# Tuning a nanobody against a ribosomal protein acetyltransferase

Target, the ribosomal-protein-S18p-alanine acetyltransferase of uncultured Candidatus Thioglobus sp. (possibly one domain of it): MAIKFRKATDDDINALHQLDQLSDSEHHWKLDFFSKNKILLAVIDREIAGFLAYQLSDVVEILRISTHPVFHRQGVASALIEQLKQHTLPIWLEVRAGNGRAYGLYKKLNFKETGIRKKYYSDGEDAKIMLFK

Starting binder, a 122-residue nanobody: QVQLQESGGGLVQAGGSLRLSCAASGNTSIIVAMGWYRQAPGKERELVAGITNKGSTEYADSVKGRFTISRDNAKNTVYLQMNSLKPEDTAVYYCAVSDIPIEFEEENFDYWGQGTQVTVSS

Modelled complex:
Amino acid sequence: MAIKFRKATDDDINALHQLDQLSDSEHHWKLDFFSKNKILLAVIDREIAGFLAYQLSDVVEILRISTHPVFHRQGVASALIEQLKQHTLPIWLEVRAGNGRAYGLYKKLNFKETGIRKKYYSDGEDAKIMLFK
Amino acid sequence: QVQLQESGGGLVQAGGSLRLSCAASGNTSIIVAMGWYRQAPGKERELVAGITNKGSTEYADSVKGRFTISRDNAKNTVYLQMNSLKPEDTAVYYCAVSDIPIEFEEENFDYWGQGTQVTVSS
């Protein structure tokens, strides 16, 4: 199945919120998050397979990546990130120190660890700072 | 917060040429892809040509070989050279920009110009 990409519109906000509720994350974003941020969608067979929320400043900051469970292991997250790499700005993100799967994905995509924020998450877990240039 | 200003439209005889320009202003550092769309009366808006900041281009089949898109990154300006114009090219032409160089589908463009009329007489 080919993955197609498009930017989210206001019509997608409810679907994105529902998709985020299905993710493995400890934290789920409220509806206004999806209206306030830029969101790139991955679409398979007319279905939203995943999304990447980001903001632009002097970097591209990745705020959230979620993949619908039905589409897991089809390269959706890496495909979304690869679209951002075509941007001329560096890409910046934070990932839980204990999230080896996400960390491994970013390493495979040539992100480099550049820092740590100690006890960043509410449960005391550190955040690793990763950058793609 | 990018503003687009189109120019160069007008009336031209079939077989003639026009050059459209679109200058971007505001937060231009985020611009990656620029493109031209057109909408004829009673038809859907369609891609004419697109170009990325690295020079990759795409053209609609109906204009391939007749139209050339180019950009001046220092001026944040995209151009459309239209040669061998036909009455079927009559449309309002819109400039558009995106912060991501993904498929040149209409929903992927964040900022749009007001449009400039091109009319090709037979």

The site in question takes in the target's strand residues F5, R6, K7, K38, L40, Y54 and L56, helix residues Q83, L84 and Q86, and loop residues T9, S57, H87, T88 and L89. It mixes positive charges with greasy and polar side chains. Numbering runs sequentially along each chain and follows no antibody scheme.

Nothing here was measured in a lab: every structure and every effect on binding is a computational prediction. A script picked the changes, making each candidate from the best design so far.

## 1. D99M

Binder D99, in CDR3, became methionine. The starting design could not be placed reliably on the target, so the aspartate had no contacts to go by.

So, the D99M variant versus the start: it was predicted to bind more weakly. Its placement was also uncertain, leaving no contacts to explain the drop. The starting design stayed.

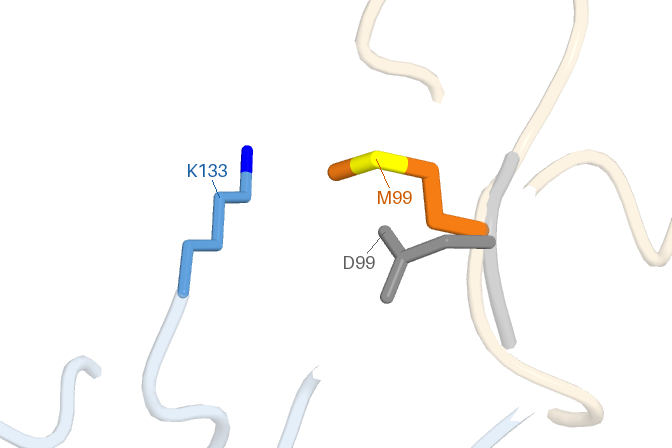
D99M near target K133, with the old binder laid onto the new pose; the old side chain is gray, the new one orange and the target blue. The close-ups each come from a single predicted structure, whose polar contacts are dashed; the text counts only contacts that most of the models share.

## 2. P101V and E107Y

Two CDR3 residues changed together, P101 to valine and E107 to tyrosine. Neither had dependable contacts in the starting design.

In this variant, the binder's modelled hold on the target was stronger, and a credible binding position emerged. The backbone of V101 hydrogen-bonded to target Q86, while Y107 lay against target R6. Replacing proline frees a backbone NH and relaxes the loop, and an aromatic ring suits arginine's flat end. Either could have helped. Both changes were carried forward.

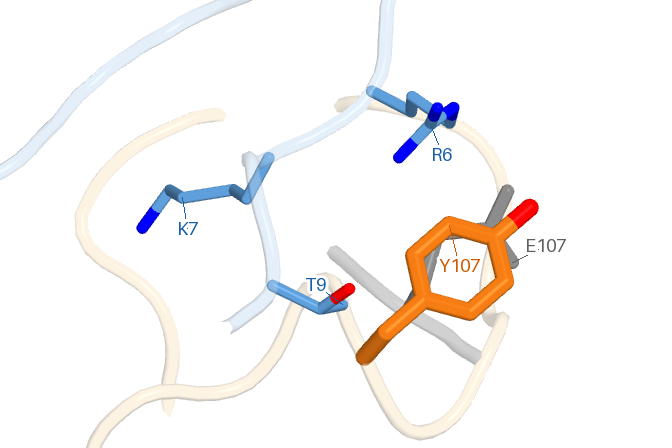
E107Y with target R6, K7 and T9.

## 3. V32N and I100T

Both changes replaced a hydrophobic side chain with a polar one. Binder V32, in CDR1, had rested against target Q86, and I100, in CDR3, against target Y54.

With V32N and I100T, the binder was predicted to hold the target far less firmly. It no longer settled in a clear position. Burying polar groups is costly unless they find partners, which may be what happened, though the blame can't be assigned to either change. Both were dropped.

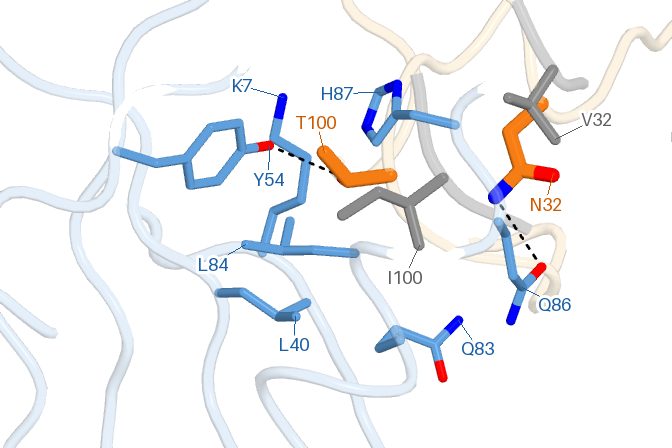
I100T and V32N with target K7, L40, Y54, Q83, L84, Q86 and H87.

## 4. D99T

Binder D99 became threonine. In the best design so far, it formed a salt bridge with target K7, hydrogen-bonded to Y54 and H87, and nestled against Y54, L56 and H87. Its backbone also bonded to H87.

With D99T in place, computed binding was much weaker, and the docking became unreliable. Threonine can hydrogen-bond, but like methionine it has no charge to offer the lysine, and it probably could not sustain this network. D99 stayed.

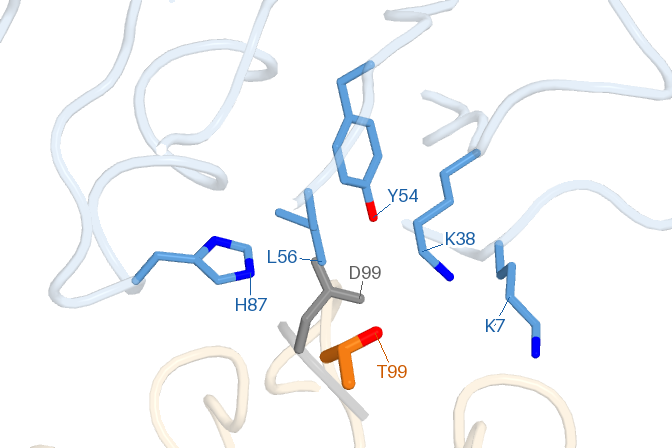
D99T with target K7, K38, Y54, L56 and H87.

## 5. I102L

Binder I102, in CDR3, sat against target F5, R6 and L40. It was swapped for its isomer, leucine.

Once I102L was introduced, the nanobody became a tighter binder in the model. L102 touched the same target residues, so the contacts alone don't explain the gain. Leucine branches one carbon farther from the backbone, which perhaps fitted this patch more comfortably. The change was kept.

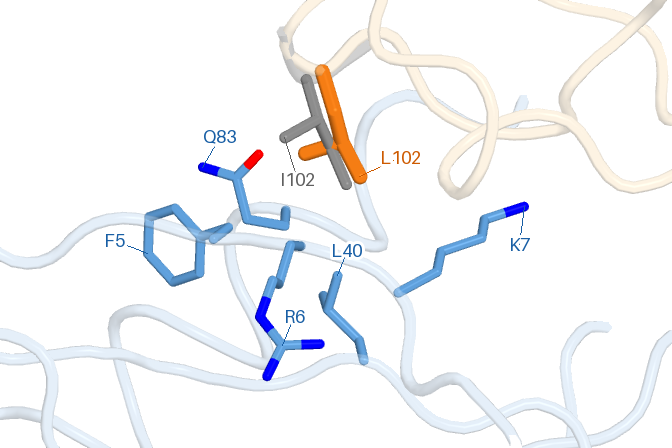
I102L with target F5, R6, K7, L40 and Q83.

## 6. N108L

Binder N108, in CDR3, hydrogen-bonded to the backbone of target K7. It was replaced by leucine, which is similar in size but nonpolar.

Predicted binding with N108L worsened. L108 leaned on K7 and bonded to it through its own backbone. Elsewhere, binder Q1 gained a hydrogen bond to the backbone of target L56 and binder V32 met target H87, but D99 lost its salt bridge with K7. The added contacts apparently did not repay the loss of that bridge and the asparagine's amide. N108 stayed.

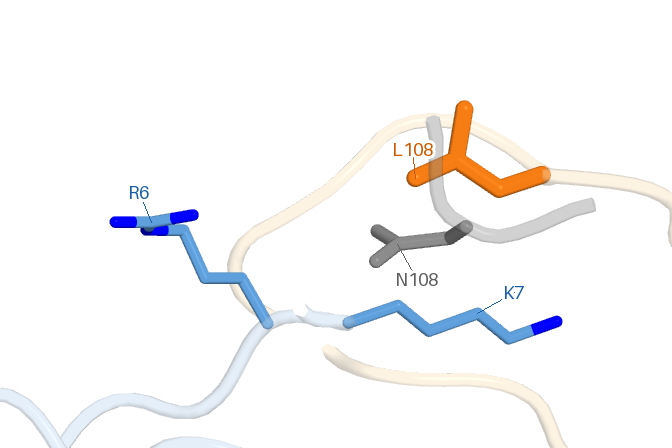
N108L with target R6 and K7.

## 7. D110S

Binder D110, in CDR3, lay against target K7 and formed salt bridges with both K7 and K38. It became a small, neutral serine.

So, the D110S variant versus the best design so far: it was expected to bind far more weakly. No trustworthy placement remained. A hydroxyl is a poor substitute for a carboxylate between lysines, suggesting that this charge helped anchor the loop. The change was discarded.

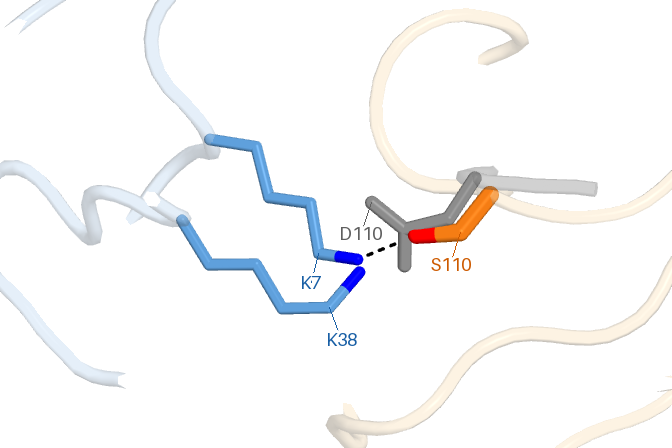
D110S with target K7 and K38.

## 8. D99E

This change kept the charge at binder position 99 and added one methylene. By now D99 bridged to target K38 as well as K7, alongside its contacts with Y54, L56 and H87.

In the D99E variant, the binder's predicted hold was much weaker, and its position on the target became uncertain. Charge alone was evidently not enough. Taken with methionine and threonine, this suggests that the site needs a carboxylate at just aspartate's reach. D99 was retained.

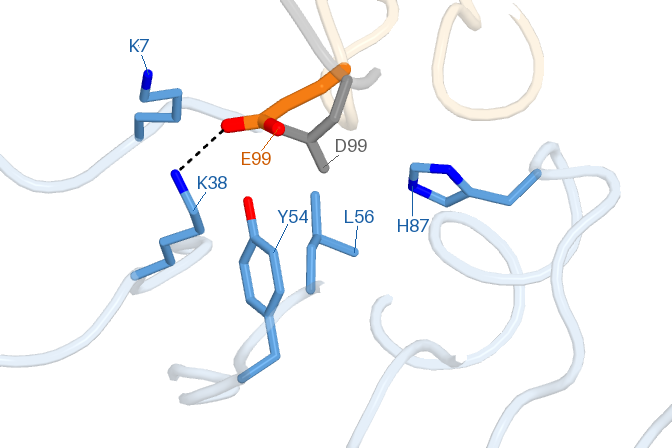
D99E with target K7, K38, Y54, L56 and H87.

## 9. Y107E and N108D

Two neighbouring binder residues became acidic. Y107 had rested on target R6 and T9, and N108 had bonded to the backbone of target K7.

With Y107E and N108D, the modelled binder held the target about as firmly as before. E107 only grazed K7, and D108 bonded to K7 through its own backbone. Binder V32 gained contact with target H87, while D110 stopped packing against K7. Extra negative charge near this basic patch may have offset the lost ring, though neither acid formed a salt bridge. The pair was not adopted.

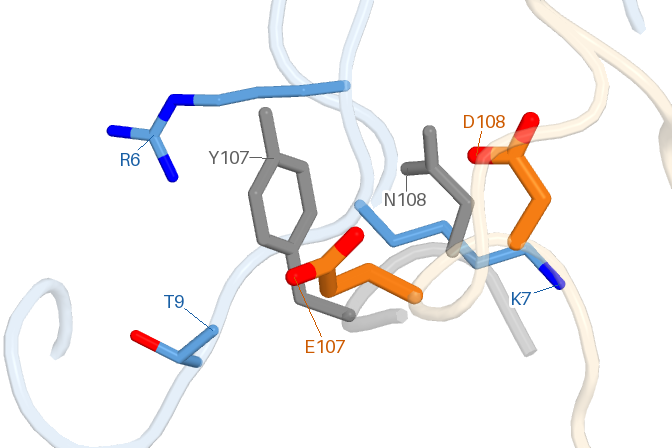
Y107E and N108D with target R6, K7 and T9.

## 10. I100L

Binder I100, which touched target L40, Y54 and H87, became leucine.

With I100L in place, predicted binding was stronger than for the best design so far. L100 gave up Y54, kept L40 and H87, and reached K7, L84 and Q86. Binder L102 also picked up target K7, although D99 lost its bridge to K38. Leucine's shape seems to have filled the space between the target's strands and helix more fully. This became the best design so far.

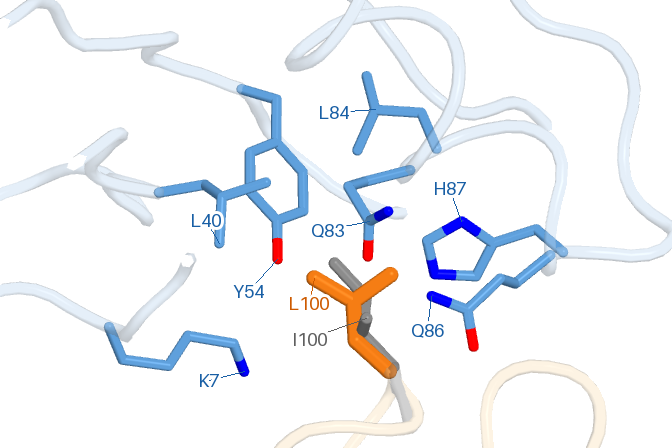
I100L with target K7, L40, Y54, Q83, L84, Q86 and H87.

## 11. E58K and Y107G

Binder E58, in CDR2, had no lasting contact with the target and became lysine. Y107, lying on target R6 and T9, became glycine.

Once these changes were introduced, the nanobody became a weaker binder in the prediction. K58 stayed clear of the target, and G107 merely brushed target K7. Losing the ring and loosening the loop is a plausible cause, but the charge reversal could also have mattered against a basic site. Neither was kept.

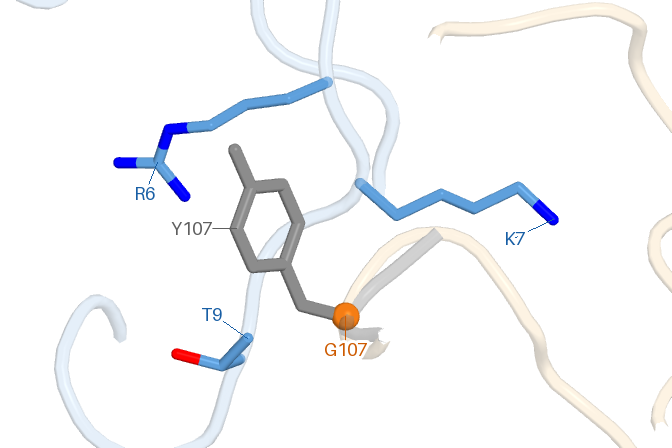
Y107G with target R6, K7 and T9.

## 12. N108D

Here binder N108 alone became aspartate. It had been packing against target K7 and bonding to that residue's backbone.

Computed binding with N108D worsened. D108 was left with a bond from its own backbone to K7. Binder V32 gained target Q86 and H87, and D99 regained K38. However, L100 lost H87, Y107 lost T9, and Y111 lost a hydrogen bond to K38. Neither leucine nor aspartate has asparagine's side-chain hydrogen-bond donor, which may help position the loop. The even result in candidate 9 came with different residues at 100 and 107. N108 stayed.

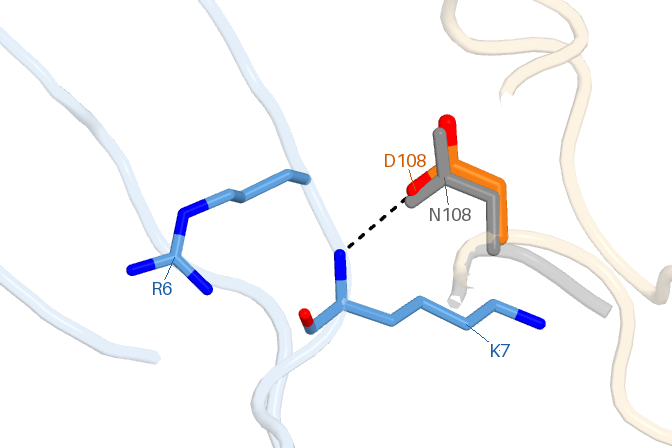
N108D with target R6 and K7.

## 13. L102A

Binder L102 covered target F5, R6, K7 and L40. It was trimmed to alanine.

So, the L102A variant versus the best design so far: its predicted binding was far weaker. A102 left that patch and made only glancing contact with target Q86. Binder L100 shifted from Q86 and H87 to Y54, D99 lost a hydrogen bond to H87 while gaining K38, and V32 met Q86. A methyl group was probably too small to keep the loop seated. L102 stayed.

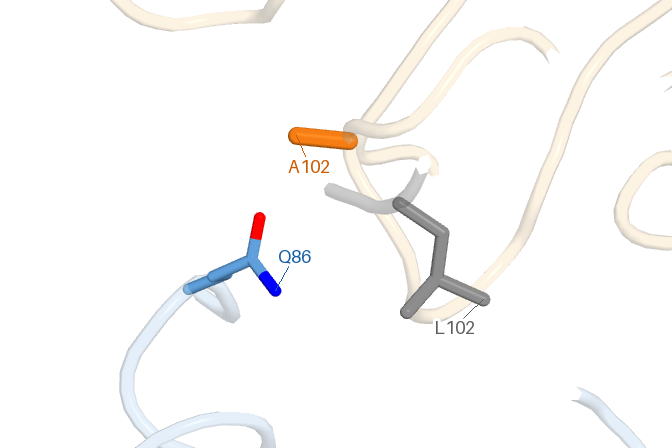
L102A with target Q86, the old binder laid onto the new pose.

## 14. E105D

Binder E105, in CDR3, had no consistent target contact. It was shortened to aspartate.

In the E105D variant, the binder's computed hold was weaker. D105 also stayed off the target, and binder L100 lost contact with target H87. An effect on loop shape is possible, but the contacts offer no direct explanation. E105 was kept.

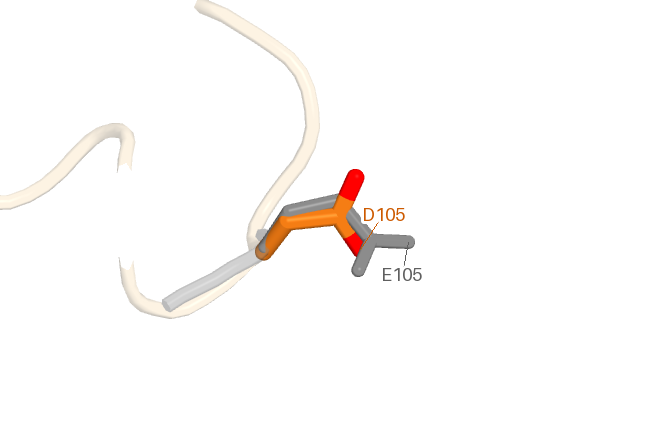
E105D, with no target residue close enough to draw.

## 15. E105D and Y107G

This candidate shortened the non-contacting binder E105 and removed the Y107 ring from target R6 and T9.

With both changes, the binder was predicted to hold the target less firmly. D105 found no steady partner, and G107 only skimmed target K7. Since E105D had lowered predicted binding by itself, the glycine's share is unclear. Both were dropped.

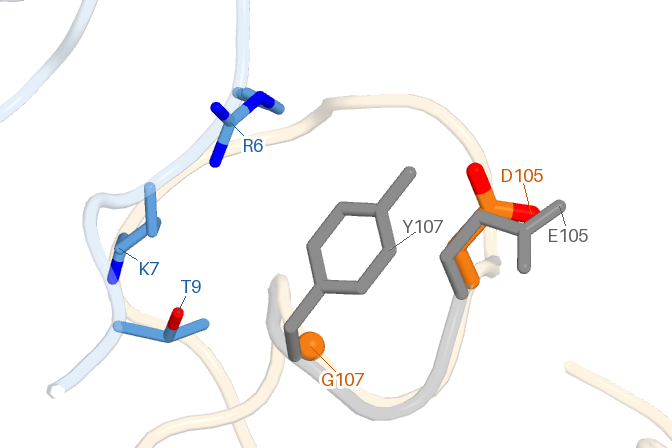
Y107G and E105D with target R6, K7 and T9.

## 16. I30W

Binder I30, in CDR1, rested against target L56. It became the much larger tryptophan.

With I30W in place, modelled binding was weaker than for the best design so far. W30 still touched only L56, and binder Y111 lost its hydrogen bond to target K38. The bulk found no new partners and may have nudged the binder out of position. I30 stayed.

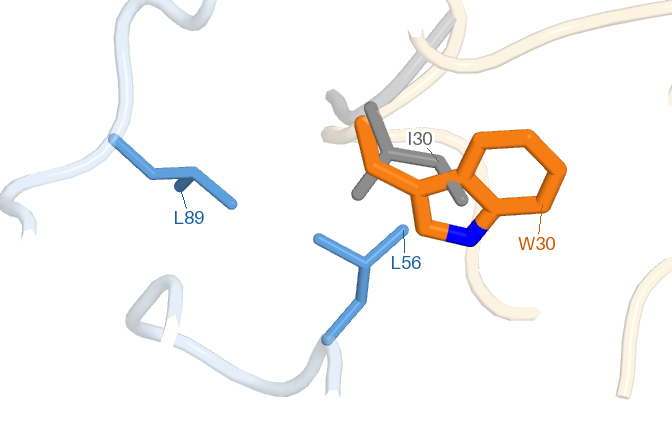
I30W with target L56 and L89.

## What this target wants

The overall best was candidate 10, carrying I100L, P101V, I102L and E107Y. It was predicted to bind far better than the start, with moderate confidence in the modelled interface.

Final sequence: QVQLQESGGGLVQAGGSLRLSCAASGNTSIIVAMGWYRQAPGKERELVAGITNKGSTEYADSVKGRFTISRDNAKNTVYLQMNSLKPEDTAVYYCAVSDLVLEFEEYNFDYWGQGTQVTVSS

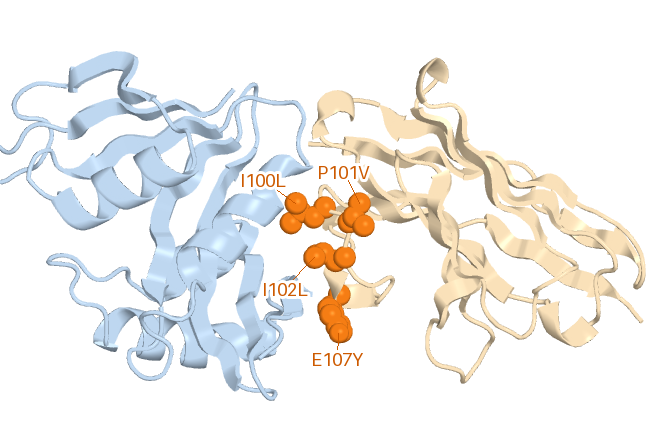
The final complex, with the target pale blue, the binder pale orange and the side chains that differ from the start as orange spheres.

The predictions favor an interface carried by CDR3 and organised around target K7. They call for aspartate at binder 99, pairing with K7 and hydrogen-bonding to Y54 and H87, and at binder 110, bridging K7 and K38. They prefer leucine to isoleucine both at binder 100, against target L40, L84, Q86 and H87, and at binder 102, against F5, R6, K7 and L40.

Around that core, they favor asparagine at binder 108 for the target's K7 backbone and a modest hydrophobic side chain at 30 for target L56. Binder V101 at target Q86 and Y107 on R6 and T9 helped as a pair, though neither was tested alone. Binder N27 and Y111 add hydrogen bonds to the target's S57 backbone and K38, but were never varied.

The predictions argue against neutralising either aspartate, lengthening D99, shrinking L102, making 32 and 100 polar together, or putting tryptophan at 30. Even the non-contacting E105 was better left alone. Against this basic site, the models rewarded well-placed charges and close hydrophobic fit, while simply adding acids brought no gain.